# Side-chain swaps in a minibinder against serine/threonine-protein kinase B

The target was serine/threonine-protein kinase B from Vibrionales.

Target sequence: MTNLVVCFSLNRLKLISLSTNKLWQQLNSIFEQHKLWLKNQGGERIQLGNTDLSNLALQDVDLRCANLIRTDFSGADLSGANMNEANITYANFSHANLNNTSFRDADLRNANMSHAQMLNVDLLRADLFRTDFSNAQVSDSAFKRIDTGNTIIELRDPTRQCLSAN

Starting binder sequence: SEPLEKKLINHMQYFTQKIVKENPGLSDEEVEKIVLERLEEAMKRNGGELNPDPQSQKAFNEVLAELVKEGKKEYKEKQ

This is the structural model for those sequences.
């Protein structure tokens, strides 16, 4: 439980709003190109490796097959996102909301998922070698394949052992 | 801090665009109220609660009002 007393400057909020609006215009174009690419209708596959996408509202985005190597998603809201078959090696999801996110067949090697929210996350056939799940919040529901909130990989591919300790 | 402000503004923009698109007949005040409710829920799900002082709350509300007006304008331009 954390109650923060926050002081917002109007000028700072306006600057953030302007930069965020410009970023979203670029991201929306990138996402539309990716959608076309996924359908074999032209477009371009997402290439956002080494990019700071921290703290963004990215609910329900379609990132299938995207190149997201070393992307910083820390603190982002990725709830409901589809990351199937994405390359997300070394990506940072620390403190992210990953509820209802799918990572089927994704490459998560060396990714940081510490302190992430991971309710109903799908990791079928994901590569979890050296993925950090320290203090991840996992609730055991209809989809849970692990016994603890800190370890996910034990249920399907034990050779891709989660490296975080319980 | 800057991560909290960034998260807040990004969620405001996300919810504003979504609410305006899904409910094009709502007044500015009605949209603002719904966005605030969704933002509060999102901040709680992401591990935080807001407790702004009165001046910060006023600044927050001014930015939200501008985002709602801009979101409605953008929606109408796409019609």
């Amino acid at each position: 439980m954390t109650n923060l007393v926050v002081c917002f400057s109007l000028n700072r909020l306006k600057l953030i709003s302007l930069s965020t609006n410009k970023l979203w215009q670029q991201l929306n174009s990138i996402f539309e190109q990716h959608k076309l690419w996924l359908k074999n209708q032209g477009g371009e596959r997402i290439q956002l490796g080494n990019t700071d996408l921290s703290n963004l509202a990215l609910q329900d985005v379609d990132l299938r097959c995207a190149n997201l190597i070393r992307t910083d998603f820390s603190g982002a809201d990725l709830s409901g996102a589809n990351m199937n078959e994405a390359n997300i090696t070394y990506a940072n999801f620390s403190h992210a909301n990953l509820n209802n996110t799918s990572f089927r067949d994704a490459d998560l090697r060396n990714a940081n998922m510490s302190h992430a929210q991971m309710l109903n996350v799908d990791l079928l056939r994901a590569d979890l070698f050296r993925t950090d799940f320290s203090n991840a919040q996992v609730s055991d529901s209809a989809f849970k394949r692990i016994d603890t909130g800190n370890t996910i990989i034990e249920l399907r591919d034990p050779t891709r052992q989660c490296l975080s300790a319980n | 801090s800057e991560p909290l402000e960034k998260k807040l503004i990004n969620h405001m923009q996300y919810f504003t665009q979504k609410i305006v698109k899904e409910n094009p007949g709502l007044s500015d005040e009605e949209v603002e109220k719904i966005v605030l409710e969704r933002l509060e829920e999102a901040m709680k799900r992401n591990g935080g609660e807001l407790n702004p002082d009165p001046q910060s709350q006023k600044a927050f509300n001014e930015v939200l009002a501008e985002l709602v007006k801009e979101g409605k304008k953008e929606y109408k331009e796409k019609q």

All structures and outcomes described here were predicted by a structural model and have not been verified by experiment.

## Round 1: K7F

K7F was predicted to be neutral, and the starting design remained the running best. The lysine, in binder helix 1, had rested against target N55 and G75 and hydrogen-bonded to the G75 backbone. Phenylalanine only grazed both, which suggested that this bond contributed little.

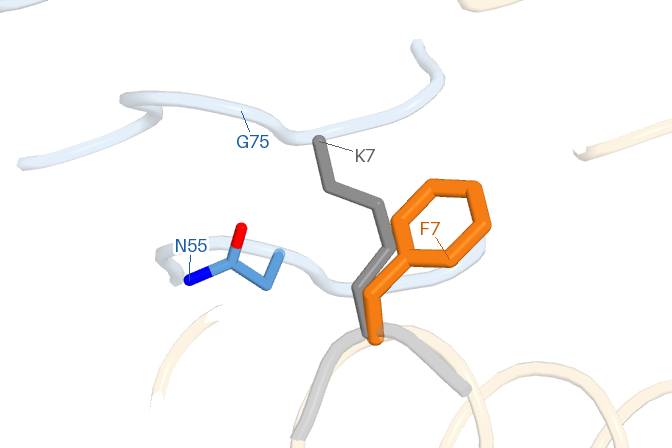
K7F beside target N55 and G75, with the old side chain in gray, the new one in orange and target residues in blue. The close-ups each come from a single predicted structure, whose polar contacts are dashed; the description keeps to bonds found in a majority of the models.

## Round 2: P52M

Predicted affinity was about the same with P52M, which was not kept. The proline, in a binder loop, had skimmed target V6 and F8, whereas methionine settled against F8. Binder E62 also gained a salt bridge to target K14, but the added contacts brought no evident advantage.

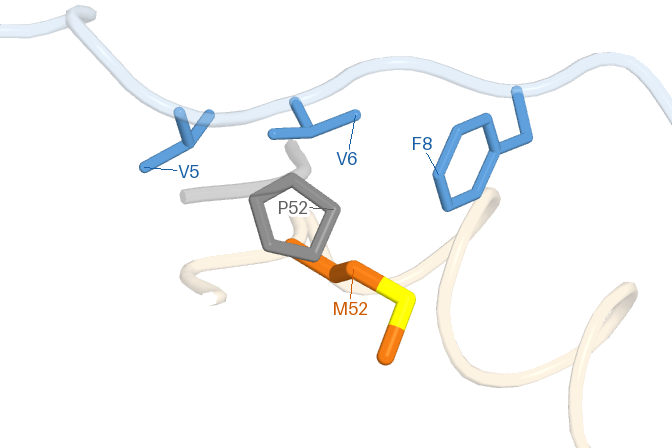
P52M near target V5, V6 and F8.

## Round 3: E5D+H11N+Y14T

With E5D+H11N+Y14T, the design was much less likely to bind, by the model. Binder E5 had paired with target R12, H11 had hydrogen-bonded to target Q59 and D77, and Y14 had covered target A57 and Q59. Shorter side chains may have fallen short of these partners, but the variant could not be placed reliably, and no single swap could be blamed.

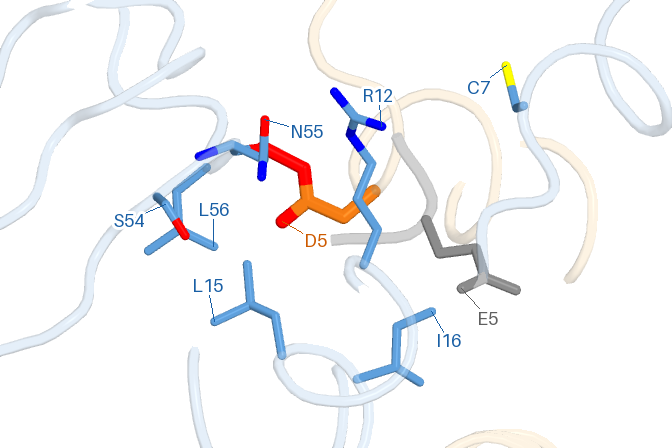
E5D, shown with target residues including R12, I16 and N55.

## Round 4: F60L

F60L gave a much higher predicted affinity and became the running best. In binder helix 3, phenylalanine had made only glancing contact with target L13, while leucine nestled against both F8 and L13. The smaller, branched side chain probably fitted this hydrophobic patch better than a flat ring. The salt bridge from binder E62 to target K14 appeared too, although it had come without benefit in round 2.

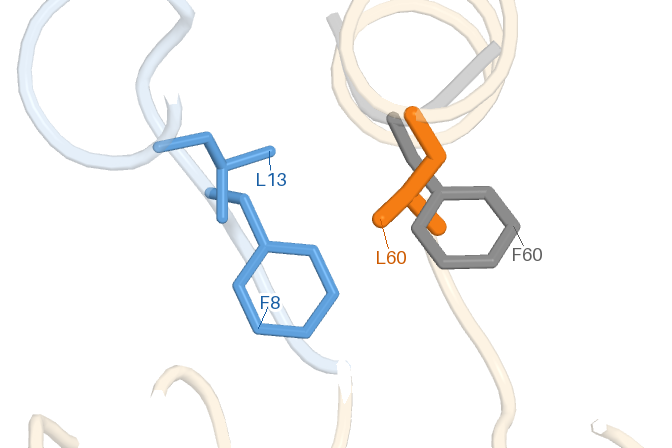
F60L beside target F8 and L13.

## Round 5: E2D+E5R+E62K

E2D+E5R+E62K scored far below the running best. Binder E2 had lacked a stable partner, but E5 and E62 had formed salt bridges with target R12 and K14, respectively. Reversing both charges plausibly turned attraction into repulsion, though the model found no dependable arrangement in which to check this.

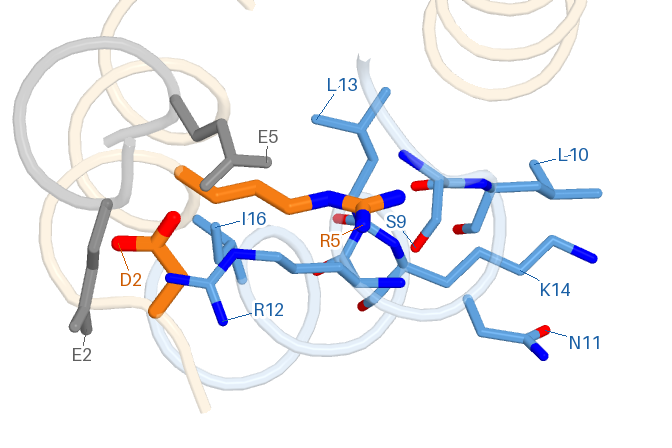
E5R and E2D, overlaid on the earlier design's pose, with target residues including R12, L13 and I16.

## Round 6: K7F+L8V+N10S

The K7F+L8V+N10S variant was expected to be a stronger binder, and all three swaps were carried forward with F60L. At binder position 10, serine kept the contact with target L56 and hydrogen-bonded to the target A57 backbone, whereas asparagine had bonded to target W24. Binder K6 now reached L56 too, and binder Q13 bonded to target S17 and T20.

Against this, binder F7 only brushed the surface, V8 lost leucine's contact with target F8, and I9 left target T20. Since K7F alone had been neutral, the small serine may have let helix 1 seat better, but its effect was not isolated.

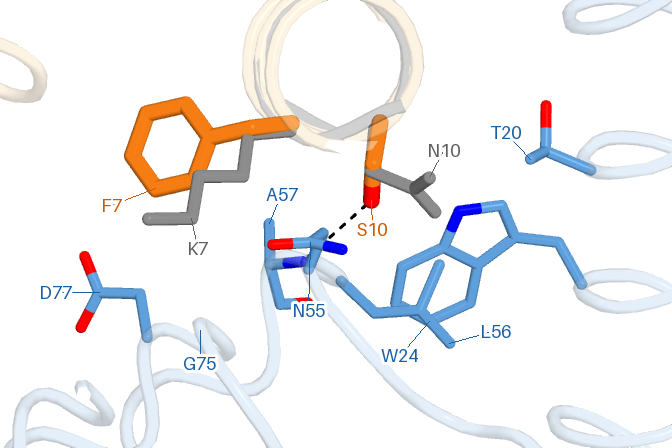
N10S and K7F with target W24, N55, L56, A57 and G75.

## Round 7: Q13I

Q13I was predicted to be beneficial and joined the running best. Glutamine had touched target W24 and hydrogen-bonded to T20 and the S17 backbone. Isoleucine gave up those bonds and lay against target T20, N21 and W24, while binder F7, I9 and Y14 gained contacts with target N55, T20 and W24, respectively. Burying nonpolar surface around the tryptophan was apparently worth more than hydrogen bonds that water could also supply.

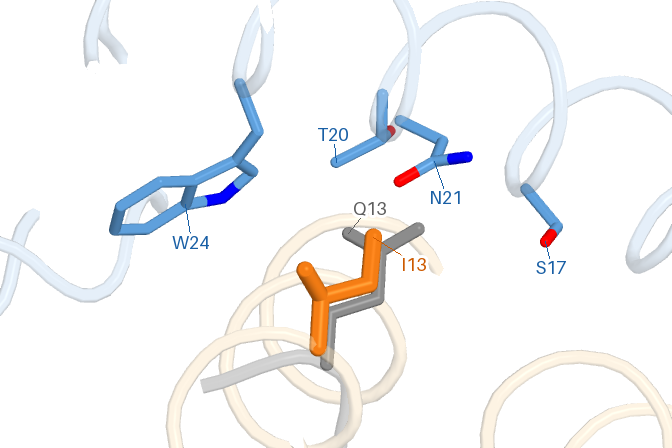
Q13I among target S17, T20, N21 and W24.

## Round 8: L4S+L50I+D53A

Predicted affinity was lower with L4S+L50I+D53A. Binder L4 had leaned on target V6 and F8, but serine scarcely reached V6. Binder position 50 lost its contact with target F8, and position 53 its backbone hydrogen bond to target V6. Alanine can make that same bond, so its loss hinted at a change in the binder loop's shape or placement.

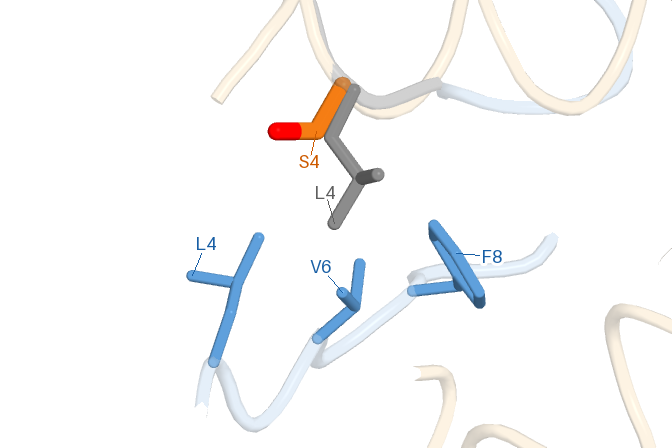
Binder swap L4S near target L4, V6 and F8.

## Round 9: P3N+K21P+A59D

P3N+K21P+A59D scored about level with the running best and was set aside. Binder N3 added a hydrogen bond to target N55, position 21 still had no lasting contact, and D59 touched target L10 as alanine had. Proline within a helix and a charge beside leucine are usually unfavorable, so small gains and costs may have cancelled.

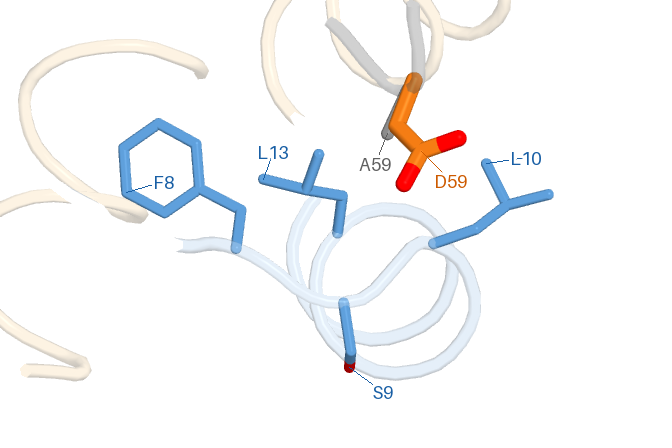
A59D with target F8, S9, L10 and L13.

## Round 10: E2F+Y14T+S56Y

The model predicted E2F+Y14T+S56Y to be deleterious. Binder S56 had fitted against target C7 and F8 and bonded to the F8 backbone; tyrosine, perhaps too large for that space, met target L13 instead. Binder T14 kept target W24 and A57 but lost Q59, and F2 found no partner. Binder L4 and E5 also parted from target F8, so the cost may have been spread across the interface.

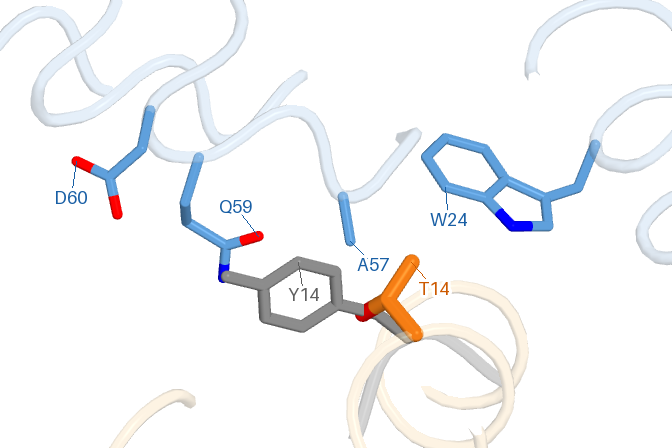
Y14T beside target W24, A57, Q59 and D60.

## Round 11: E5W

E5W was expected to make a weaker binder. Glutamate had lain along target F8, L13 and I16 while pairing with R12. Tryptophan retained only L13, and binder L4 and L50 lost their hold on target F8. The site seemed to suit a slender side chain with an acidic tip, consistent with the combined swaps of rounds 3 and 5.

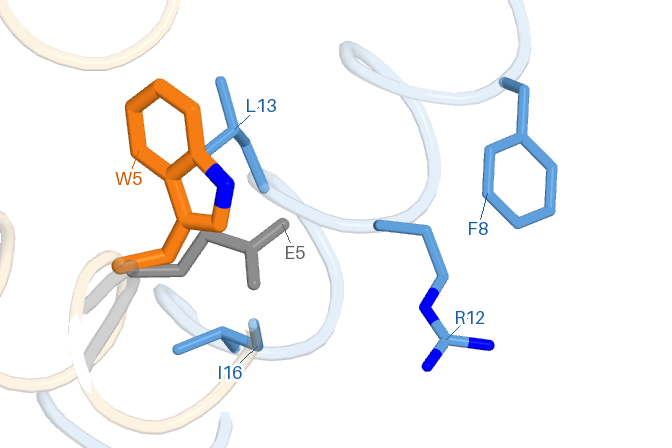
E5W with target F8, R12, L13 and I16.

## Round 12: N51E

N51E left predicted affinity essentially unchanged and was not adopted. Both residues made the same backbone-to-backbone hydrogen bond with target V6. The side chain took no part in that bond, which probably explained the tolerance.

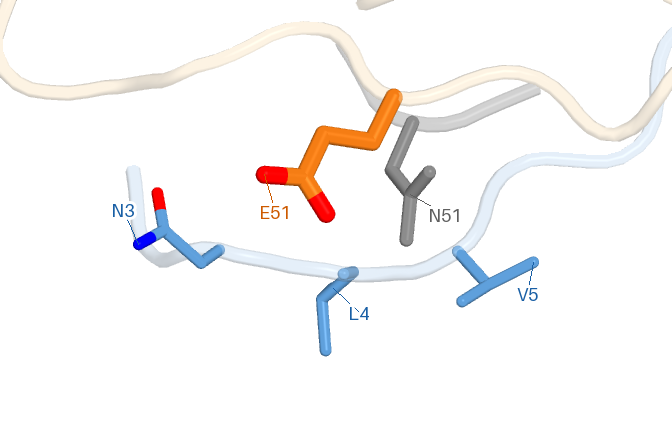
N51E near target N3, L4 and V5.

## Round 13: E2S+S10D+R45K

E2S+S10D+R45K made the design far less likely to bind, by the model. In the running best, binder S10 touched target L56 and hydrogen-bonded to both W24 and the A57 backbone, while the backbone of binder R45 bonded to target Q117. In the variant the binder shifted, none of the new residues held a contact, and binder K6 lost its bonds to target D52 and S54. Forcing a charge into serine's snug site was a plausible cause, though S10D was not tested alone.

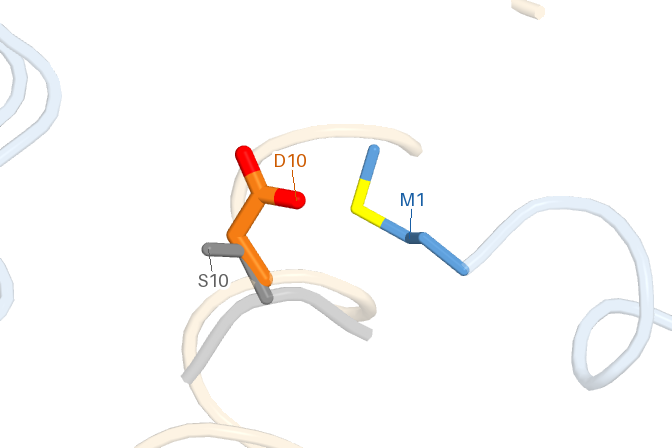
S10D and target M1, with the earlier binder overlaid on the variant's pose.

## Round 14: E2A+K6G+D53P

E2A+K6G+D53P scored below the running best. Binder K6 had formed a salt bridge with target D52, hydrogen-bonded to S54 and stretched across N55 and L56; glycine kept almost none of this. Binder P53, which has no amide hydrogen, touched target V5 and C7 but lost the backbone bond to V6. Either loss could have mattered, whereas binder position 2 was peripheral before and after.

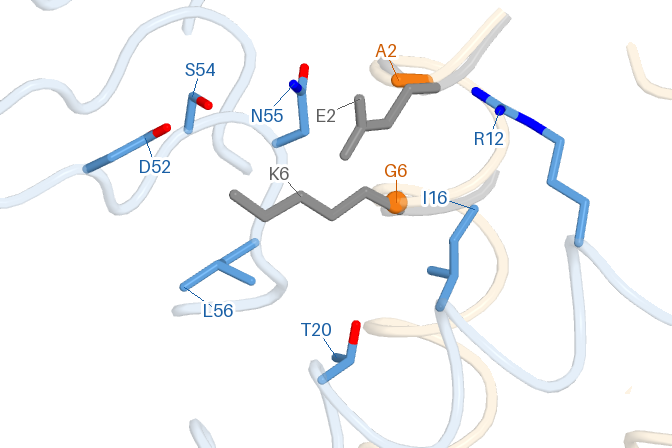
K6G and E2A with target residues including R12, D52, S54 and N55.

## Round 15: E66D

E66D was neutral in the prediction, so the running best stood. The shorter acid lost the salt bridge to target K14. That pairing appeared dispensable, perhaps because binder E62 engaged the same lysine.

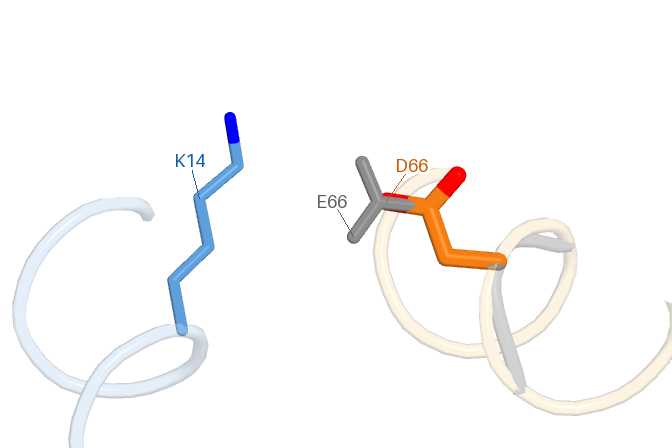
E66D and target K14.

## Round 16: L4M

The L4M variant was about as likely to bind as the running best, by the model, and was not retained. Methionine covered target V6 and F8 as leucine had, in keeping with their similar size and nonpolar character.

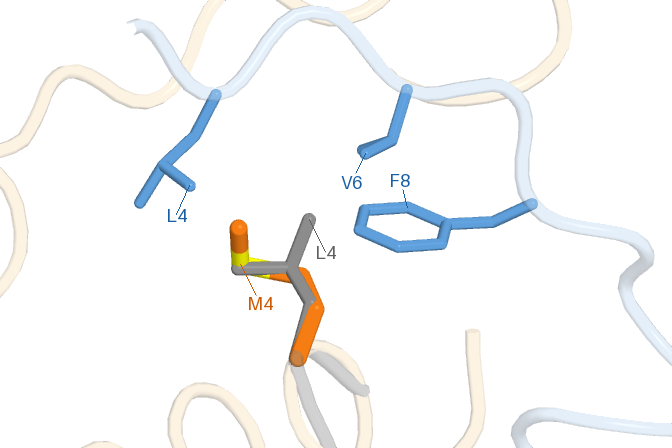
Binder swap L4M beside target L4, V6 and F8.

## Round 17: L4W

L4W lowered predicted affinity. Tryptophan left target V6 and F8 and rested on target M1 instead. Taken with the methionine and serine variants, this suggested a site for a medium-sized hydrophobic residue, with too little room for an indole ring.

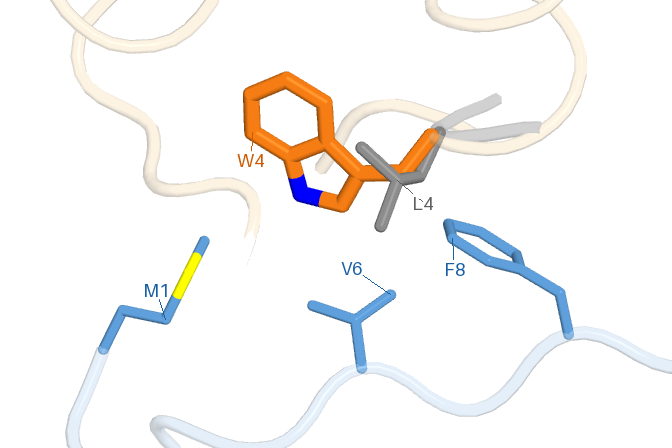
L4W with target M1, V6 and F8.

## Round 18: K6S

K6S was predicted to be deleterious. Serine still touched target N55 but lost lysine's contacts with D52, S54 and L56, and binder F7 slipped away from N55. This single swap supported the inference from round 14 that the position depended on lysine's reach and positive charge.

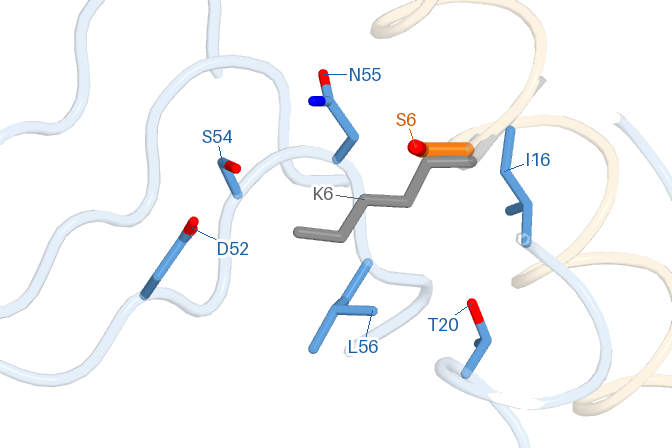
K6S near target D52, S54, N55 and L56.

## The best design

The best design overall came from round 7 and carried K7F+L8V+N10S+Q13I+F60L. Its predicted affinity was much higher than that of the starting design, and its interface was modelled with confidence.

Final sequence: SEPLEKFVISHMIYFTQKIVKENPGLSDEEVEKIVLERLEEAMKRNGGELNPDPQSQKALNEVLAELVKEGKKEYKEKQ

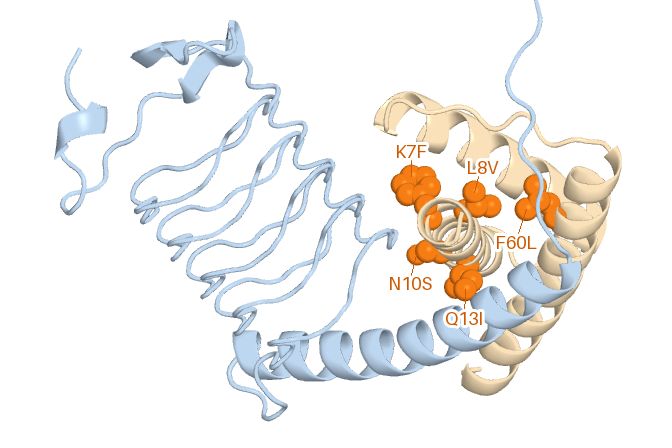
The whole final complex, with the target in pale blue, the binder in pale orange and side chains that differ from the start as orange spheres.

## What this target wants from a binder

The predictions favored well-fitted nonpolar side chains on two target patches. Around target V6, F8 and L13, they preferred leucine at binder position 60, the largest modelled gain, and leucine or methionine at position 4. Around target T20 and W24, they preferred isoleucine to glutamine at position 13, flanked by binder I9 and Y14.

They also favored long, complementary charges: glutamate at binder position 5 for target R12, and lysine at position 6 for target D52. Small serines at binder positions 10 and 56 seemed suited to bonding with the target backbone, although that evidence came from combined swaps. The binder loop held target V6 through the backbones of positions 51 and 53.

The changes to avoid, by the model, were tryptophan at binder position 4 or 5 and a short residue at position 6. Combined swaps also argued against positive charges facing target R12 and K14, aspartate at binder position 10, tyrosine at 56 and disturbance of the loop at 53. Binder positions 7, 51, 52 and 66 each tolerated the single swap tried there, with little change in predicted affinity.